# A nanobody against a putative Se/S carrier domain

The target was a putative Se/S carrier protein-like domain-containing protein from Eubacteriales, possibly just one domain of it: MKIQEMYVIVFESTHYAIAAEKLLKQKNYQFDTIPTPREITANCGLSIMFNENLGHIKKDIEESNIKIKGIYEIKKTAKEKKVTEIN

The starting binder was a 126-residue nanobody: QVQLQESGGGLVAAGGSLRLSCAASGNTFSIAAMGWYRQAPGKERELVASITSGGRTDYADSVKGRFTISRDNAKNTVYLAMASLKPEDTAVYYCAALSMESWYYDDGGDDDADYWGQGTQVTVSS

The two are predicted to dock like this:
Amino acid sequence: MKIQEMYVIVFESTHYAIAAEKLLKQKNYQFDTIPTPREITANCGLSIMFNENLGHIKKDIEESNIKIKGIYEIKKTAKEKKVTEIN
Amino acid sequence: QVQLQESGGGLVAAGGSLRLSCAASGNTFSIAAMGWYRQAPGKERELVASITSGGRTDYADSVKGRFTISRDNAKNTVYLAMASLKPEDTAVYYCAALSMESWYYDDGGDDDADYWGQGTQVTVSS
Repeated sequence: MKIQEMYVIVFESTHYAIAAEKLLKQKNYQFDTIPTPREITANCGLSIMFNENLGHIKKDIEESNIKIKGIYEIKKTAKEKKVTEIN
Repeated sequence: QVQLQESGGGLVAAGGSLRLSCAASGNTFSIAAMGWYRQAPGKERELVASITSGGRTDYADSVKGRFTISRDNAKNTVYLAMASLKPEDTAVYYCAALSMESWYYDDGGDDDADYWGQGTQVTVSS
């Protein structure tokens, strides 16, 4: 099965990541909580990963005053993973 | 853990139709995509159709225009509507699911999935 892209949200702290996890579960979004990928940062942390609903998830996080460091798109081909920061 | 249960297989005459269903249960919120694979006797298992959690679909060339994959997110169920069936479509059909984590960390074997059903037989008579 082919999935061409995935989104990752990196938070300013573990506290914000946990708050985001609770929010997204409460709103019944499809997502996973993962250690922040090394391709994005060498620092340890928790991130939210998902492949759908970027606009809705972004809006809900902003409205809850959950502070993020950034949102990243990961595109995967047979040859490479390409990481791009998005807004 | 995710469990997948197929249903809807059977015997059908060439030119006929069947609808397969796959119900997912367990920890389904982290599933990025679901799909159908098939394996005919003496052949390798092949991807037939896949659908992402947001509804993006992909099909094998051999089934384009005849098969339609669809999804009911409220029921965690994926369907394969098979029309204009041919004897060459005879196989065991397997429901499969790919997690977001496995997509990210898996470097090879893009045709594999994390979770598999037990399979349902589809037999198309000439």

The site combined several target strands with nearby loops. Binder CDR1 lay against target F31 and D32, and CDR2 near target N51. In CDR3, M100, W103 and Y104 covered a largely hydrophobic surface including target M6, M49 and I74.

All structures and binding effects here were predicted by computer, not measured. Numbering is sequential along each chain rather than by an antibody scheme, and residues are the binder's unless marked as the target's. Each mutant was built on, and compared with, the working design, the best one so far.

## CDR1 and CDR2 along the target's edge

The first mutation was F29R in CDR1, where phenylalanine made a backbone-to-backbone hydrogen bond with target F31. Computed binding went up sharply, and this became the working design. Arginine kept that bond and packed against target K25, Q30 and F31, while the backbones of both R29 and T28 gained hydrogen bonds to target Q30. Its long, flexible chain probably lay along this surface and helped seat the loop.

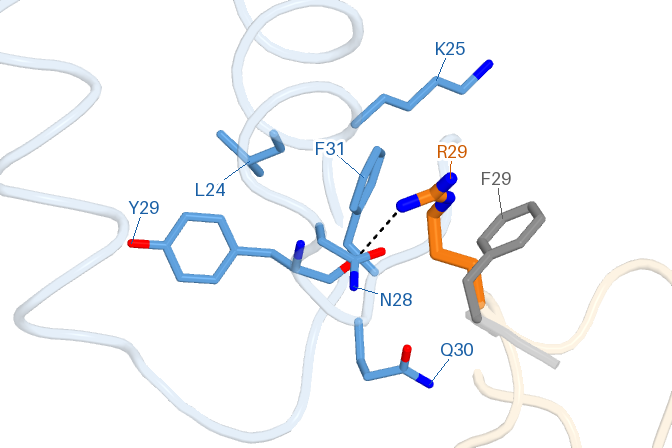
F29R near target K25, Q30 and F31, with the old side chain gray, the new one orange and target residues blue. These views use one predicted model apiece and draw its polar contacts as dashes; some don't hold up in repeat predictions, and the text doesn't count them.

T52Y and S53Y came together in CDR2. T52 had only grazed target K2, I3 and N51, while S53 hydrogen-bonded to target N51. Computed binding went down. Y52 packed on target K2 and I3 and bonded to the former's backbone, and Y53 lay against target Q30 and E52. However, both S53's bond and A32's backbone bond to target N51 disappeared, so the rings may have displaced more useful contacts than they added.

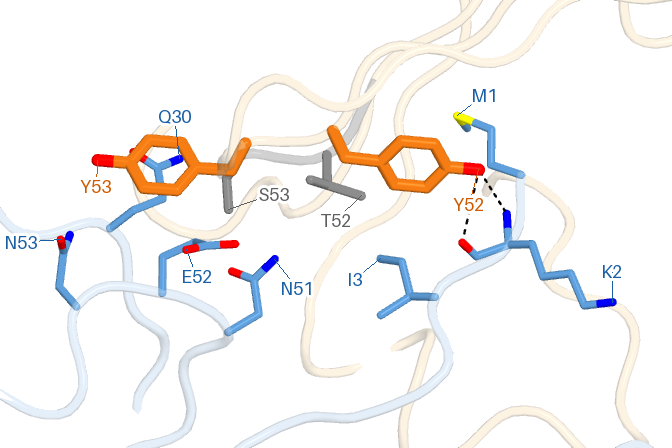
T52Y and S53Y near target K2, I3, Q30, N51 and E52.

Another mutant combined the reversion R29F with E101F in CDR3. R29 had covered target K25, Q30 and F31, and E101 touched target I34 beside the like-charged target D32. The pair lowered computed binding. F29 shifted onto target N28, the backbone bonds to target Q30 vanished, and F101 made only glancing contact. Losing arginine was a plausible cause, though the two effects were not separated.

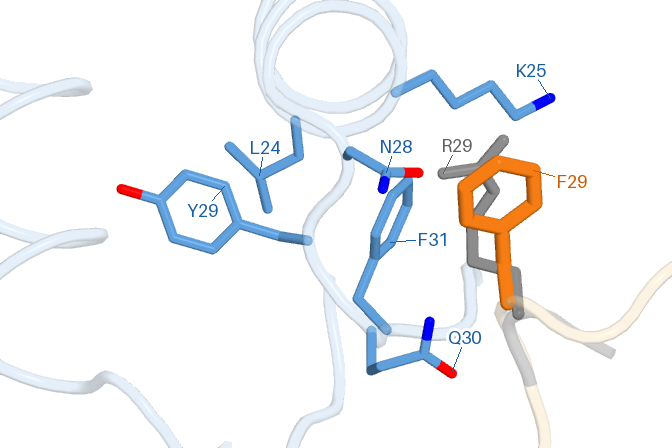
R29F near target K25, N28, Q30 and F31.

R29Y alone put tyrosine where arginine had spanned target K25, Q30 and F31. Computed binding fell steeply. The ring touched target K25 and the backbone still paired with target F31, but neither it nor T28 bonded to target Q30. A rigid ring apparently could not follow the same surface.

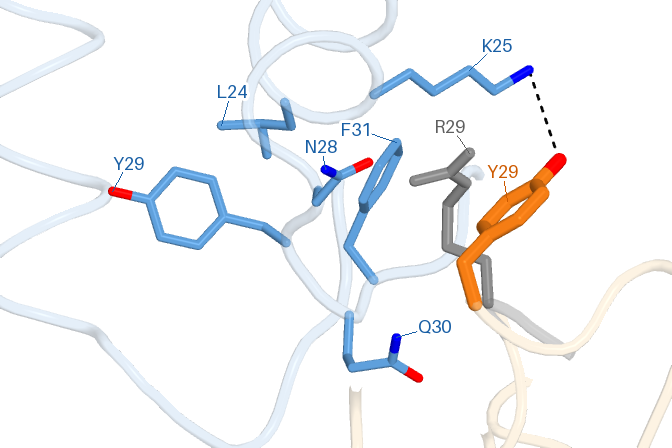
R29Y near target K25, Q30 and F31.

A32L enlarged a CDR1 alanine whose backbone hydrogen-bonded to target N51. The result was a large drop in computed binding. Leucine packed against target I3, M6 and N51, but the bonds from both position 32 and S53 to target N51 were lost. The extra bulk likely pushed these partners apart.

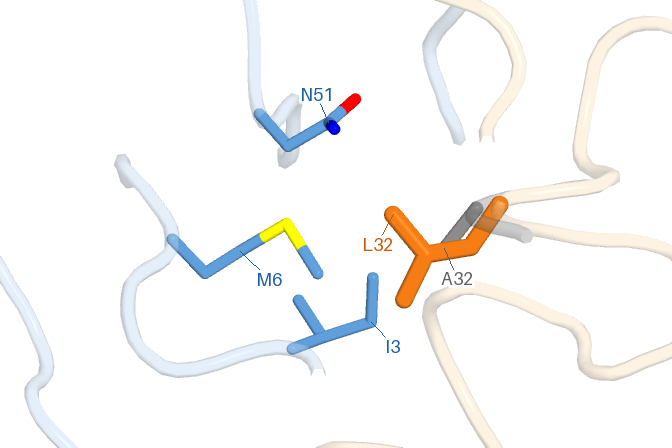
A32L near target I3, M6 and N51.

A32N was paired with D106Y in CDR3, replacing residues whose backbones bonded to target N51 and K76, respectively. Computed binding went down a long way. N32 touched target I3 and M6 and bonded to target N51 through its side chain instead, while Y106 kept its backbone bond. R29 lost its bond to target Q30. Crowding at position 32 would fit, but D106Y could also have contributed.

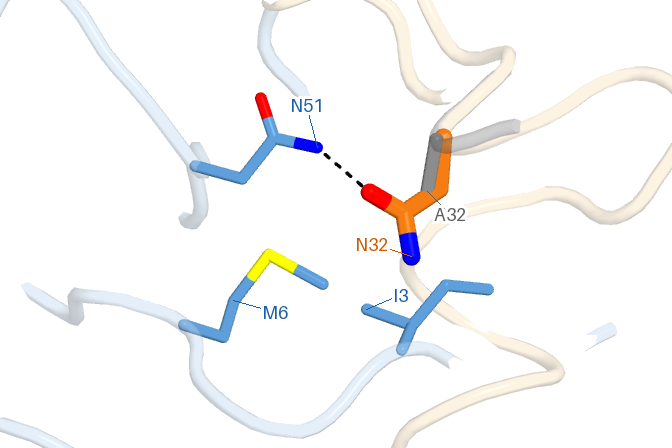
A32N near target I3, M6 and N51.

T52N changed the threonine that brushed target K2, I3 and N51. Computed binding declined. Asparagine made little contact itself, and A32 lost its backbone bond to target N51. Threonine may have helped indirectly, by holding the neighboring loops in place.

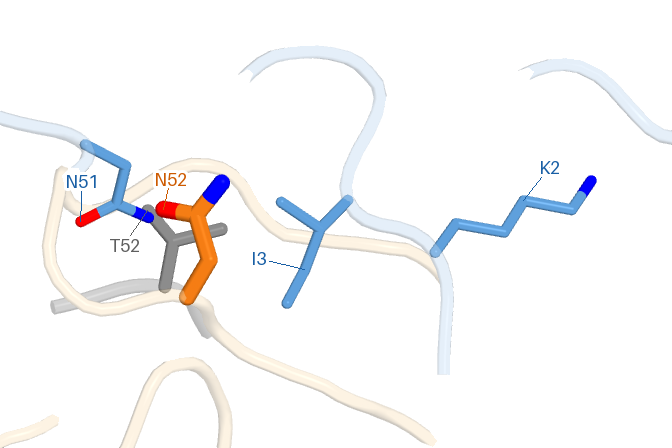
T52N near target K2, I3 and N51.

## CDR2 at target E52, and neighboring CDR1

S53G and G54T were made together. S53 had bonded to target N51, while G54 scarcely reached target E52. Computed binding went up, and both mutations entered the working design. The backbones of G53 and T54 now hydrogen-bonded to target E52, as did the side chains of T52 and T54, and A32 settled against target I3. Glycine's flexibility may have let the loop wrap the carboxylate with backbone amides and hydroxyls, although neither mutation was tested alone.

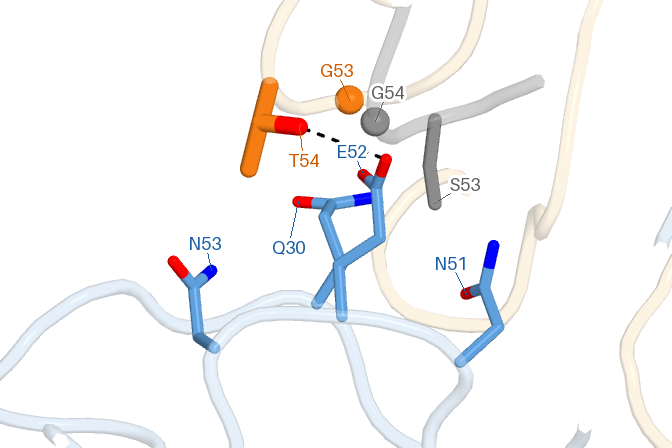
S53G and G54T near target N51 and E52.

R29S shortened the side chain lying across target K25, Q30 and F31. This cost a great deal of computed binding. Serine touched target Q30 and kept the backbone pairing with target F31, but the backbone bonds to target Q30 went, along with T52's bond to target E52. Serine was probably too short to support the loop's position.

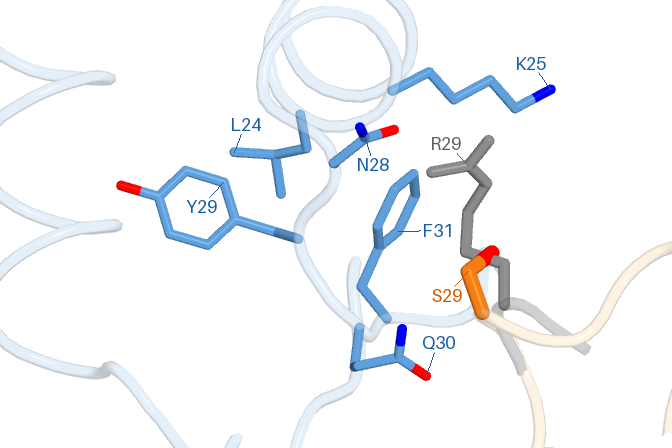
R29S near target K25, Q30 and F31.

A32F accompanied the reversion T54G. A32 had touched target I3 and bonded to target N51, and T54 had engaged target E52 through backbone and side chain. Computed binding went down sharply. F32 packed on target M6 and N51 without the backbone bond, and G54 kept only its backbone bond to target E52. CDR1's bonds to target Q30 and T52's to target E52 also broke. Either bulk at 32 or the missing hydroxyl at 54 could have been responsible.

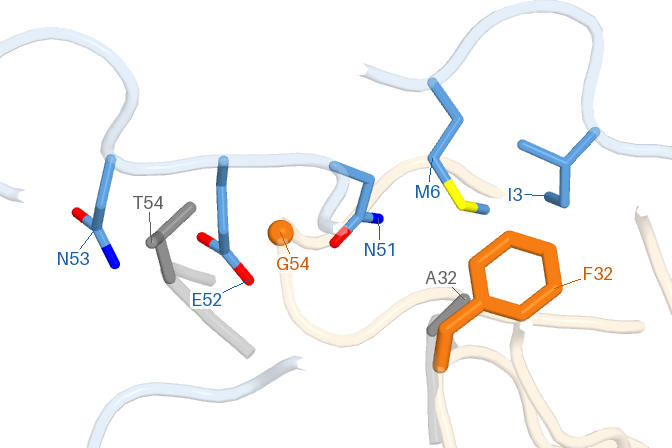
A32F and T54G near target I3, M6, N51 and E52.

T54S removed a methyl group from the threonine that packed on and bonded to target E52. Computed binding stayed about level, so T54 remained. Serine preserved both kinds of hydrogen bond, though the packing and G53's bond to target E52 were lost. The methyl group therefore seemed dispensable.

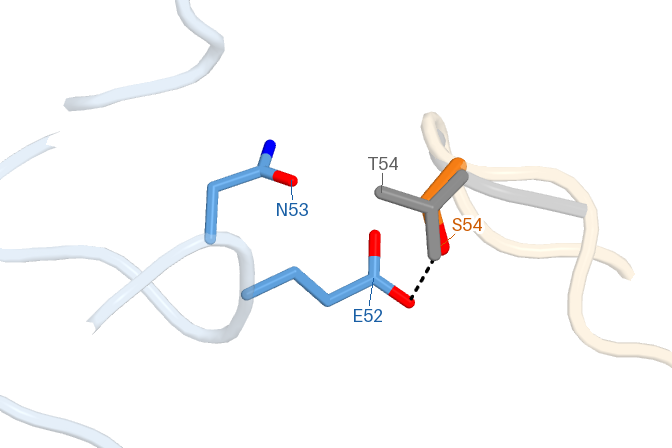
T54S near target E52 and N53.

R29I placed a branched hydrophobic residue where arginine met target K25, Q30 and F31. Computed binding went down, though less steeply than with tyrosine or serine. Isoleucine retained the backbone bonds to target Q30 and F31 but packed only on the latter. Preserving those bonds may have limited the cost of its shorter reach.

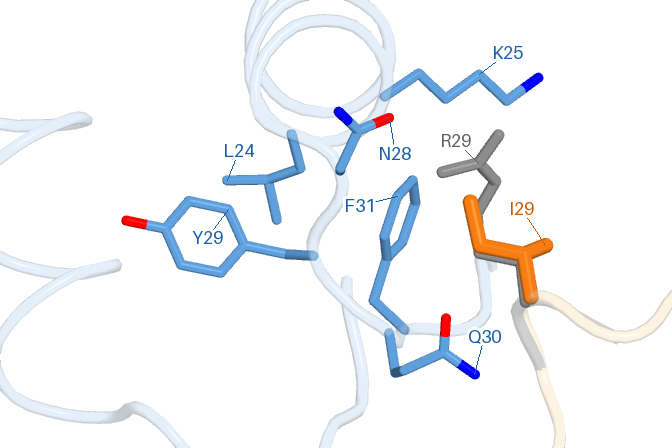
R29I near target K25, Q30 and F31.

With R29H, histidine took arginine's place against target K25, Q30 and F31. A large fall in computed binding followed. Histidine packed on target Q30 and F31 but missed target K25, and the backbone bonds to target Q30 disappeared, as did A32's to target N51. Like the other rings here, it appeared to unseat CDR1.

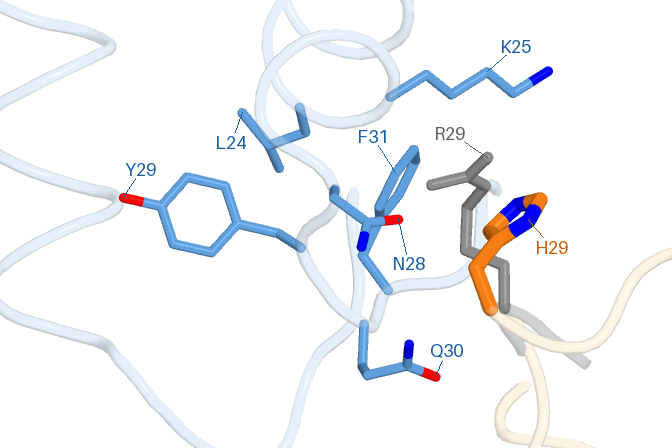
R29H near target K25, Q30 and F31.

## The surface around target D32 and I34

E101R reversed the charge of the CDR3 glutamate that sat close to target D32. Computed binding rose, and R101 joined the working design. Arginine formed a salt bridge with target D32, packed against it and target I34, and hydrogen-bonded to the backbone of target T33. Turning repulsion into attraction was the likely reason.

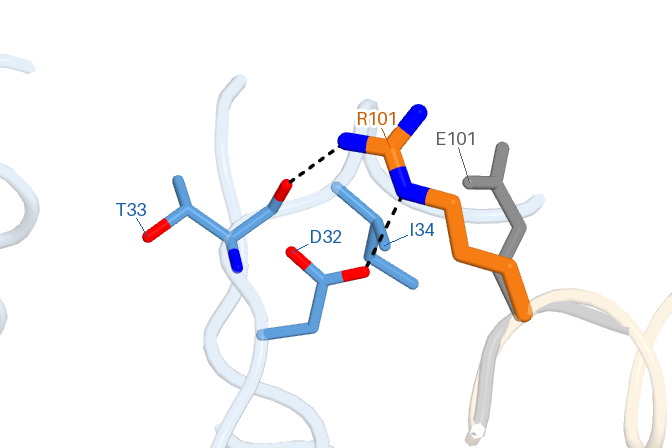
E101R near target D32, T33 and I34.

Y105L altered a CDR3 tyrosine that only skimmed target I34 and P35. Computed binding was essentially unchanged, and tyrosine stayed. Leucine made no lasting contact, and R101 lost its packing on target D32 and I34 but kept the salt bridge. Position 105 seemed peripheral.

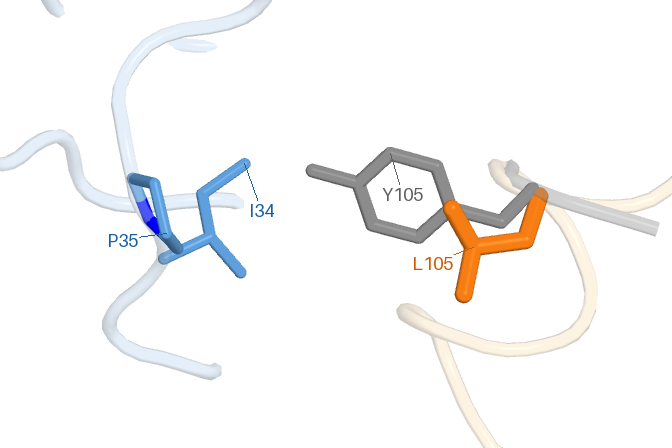
Y105L near target I34 and P35.

S30R lengthened a CDR1 serine resting against target D32. Computed binding held roughly steady, so serine was retained. R30 kept the packing and added a salt bridge to target D32. Because R101 already paired with that carboxylate, another positive charge may have had little to offer.

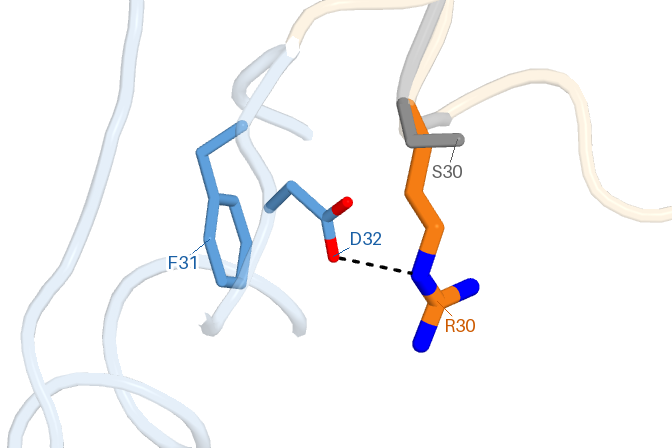
S30R near target F31 and D32.

## The whole interface

The best design carried F29R, S53G, G54T and E101R. Its computed binding was far above the starting nanobody's, and its interface was predicted with confidence.

Its sequence was: QVQLQESGGGLVAAGGSLRLSCAASGNTRSIAAMGWYRQAPGKERELVASITGTGRTDYADSVKGRFTISRDNAKNTVYLAMASLKPEDTAVYYCAALSMRSWYYDDGGDDDADYWGQGTQVTVSS

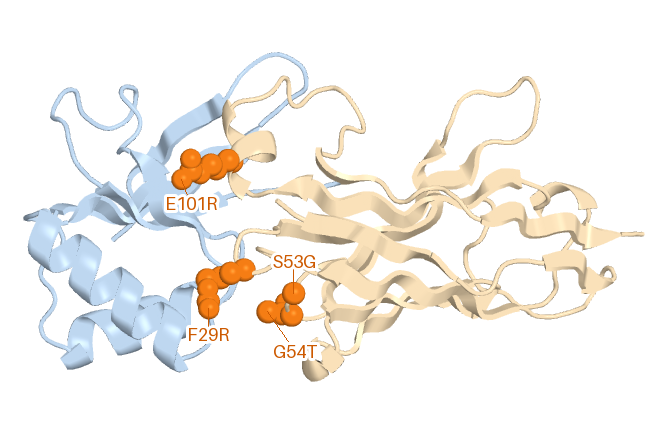
The final complex, with the target pale blue, the binder pale orange and side chains that differ from the start as orange spheres.

The predictions favored a nonpolar CDR3 core surrounded by well-placed polar contacts. M100 packed against target M6, F31, M49 and F50, W103 against target I3, I74 and K76, and Y104 against target P37, M49 and K81. None was mutated, so their importance was inferred from contacts alone.

Around that core, the predictions favored arginine at 29, reaching target K25 while CDR1's backbone bonded to target Q30 and F31, and arginine at 101, opposite target D32. They also favored a small alanine at 32 beside target N51, and T52, G53 and a small hydroxyl-bearing residue at 54 around target E52. The things to avoid were rings or shorter side chains at 29, bulk at 32, asparagine at 52, paired tyrosines at 52 and 53, and a negative charge at 101. Added packing generally failed to raise computed binding when it came at the expense of CDR1's backbone hydrogen bonds.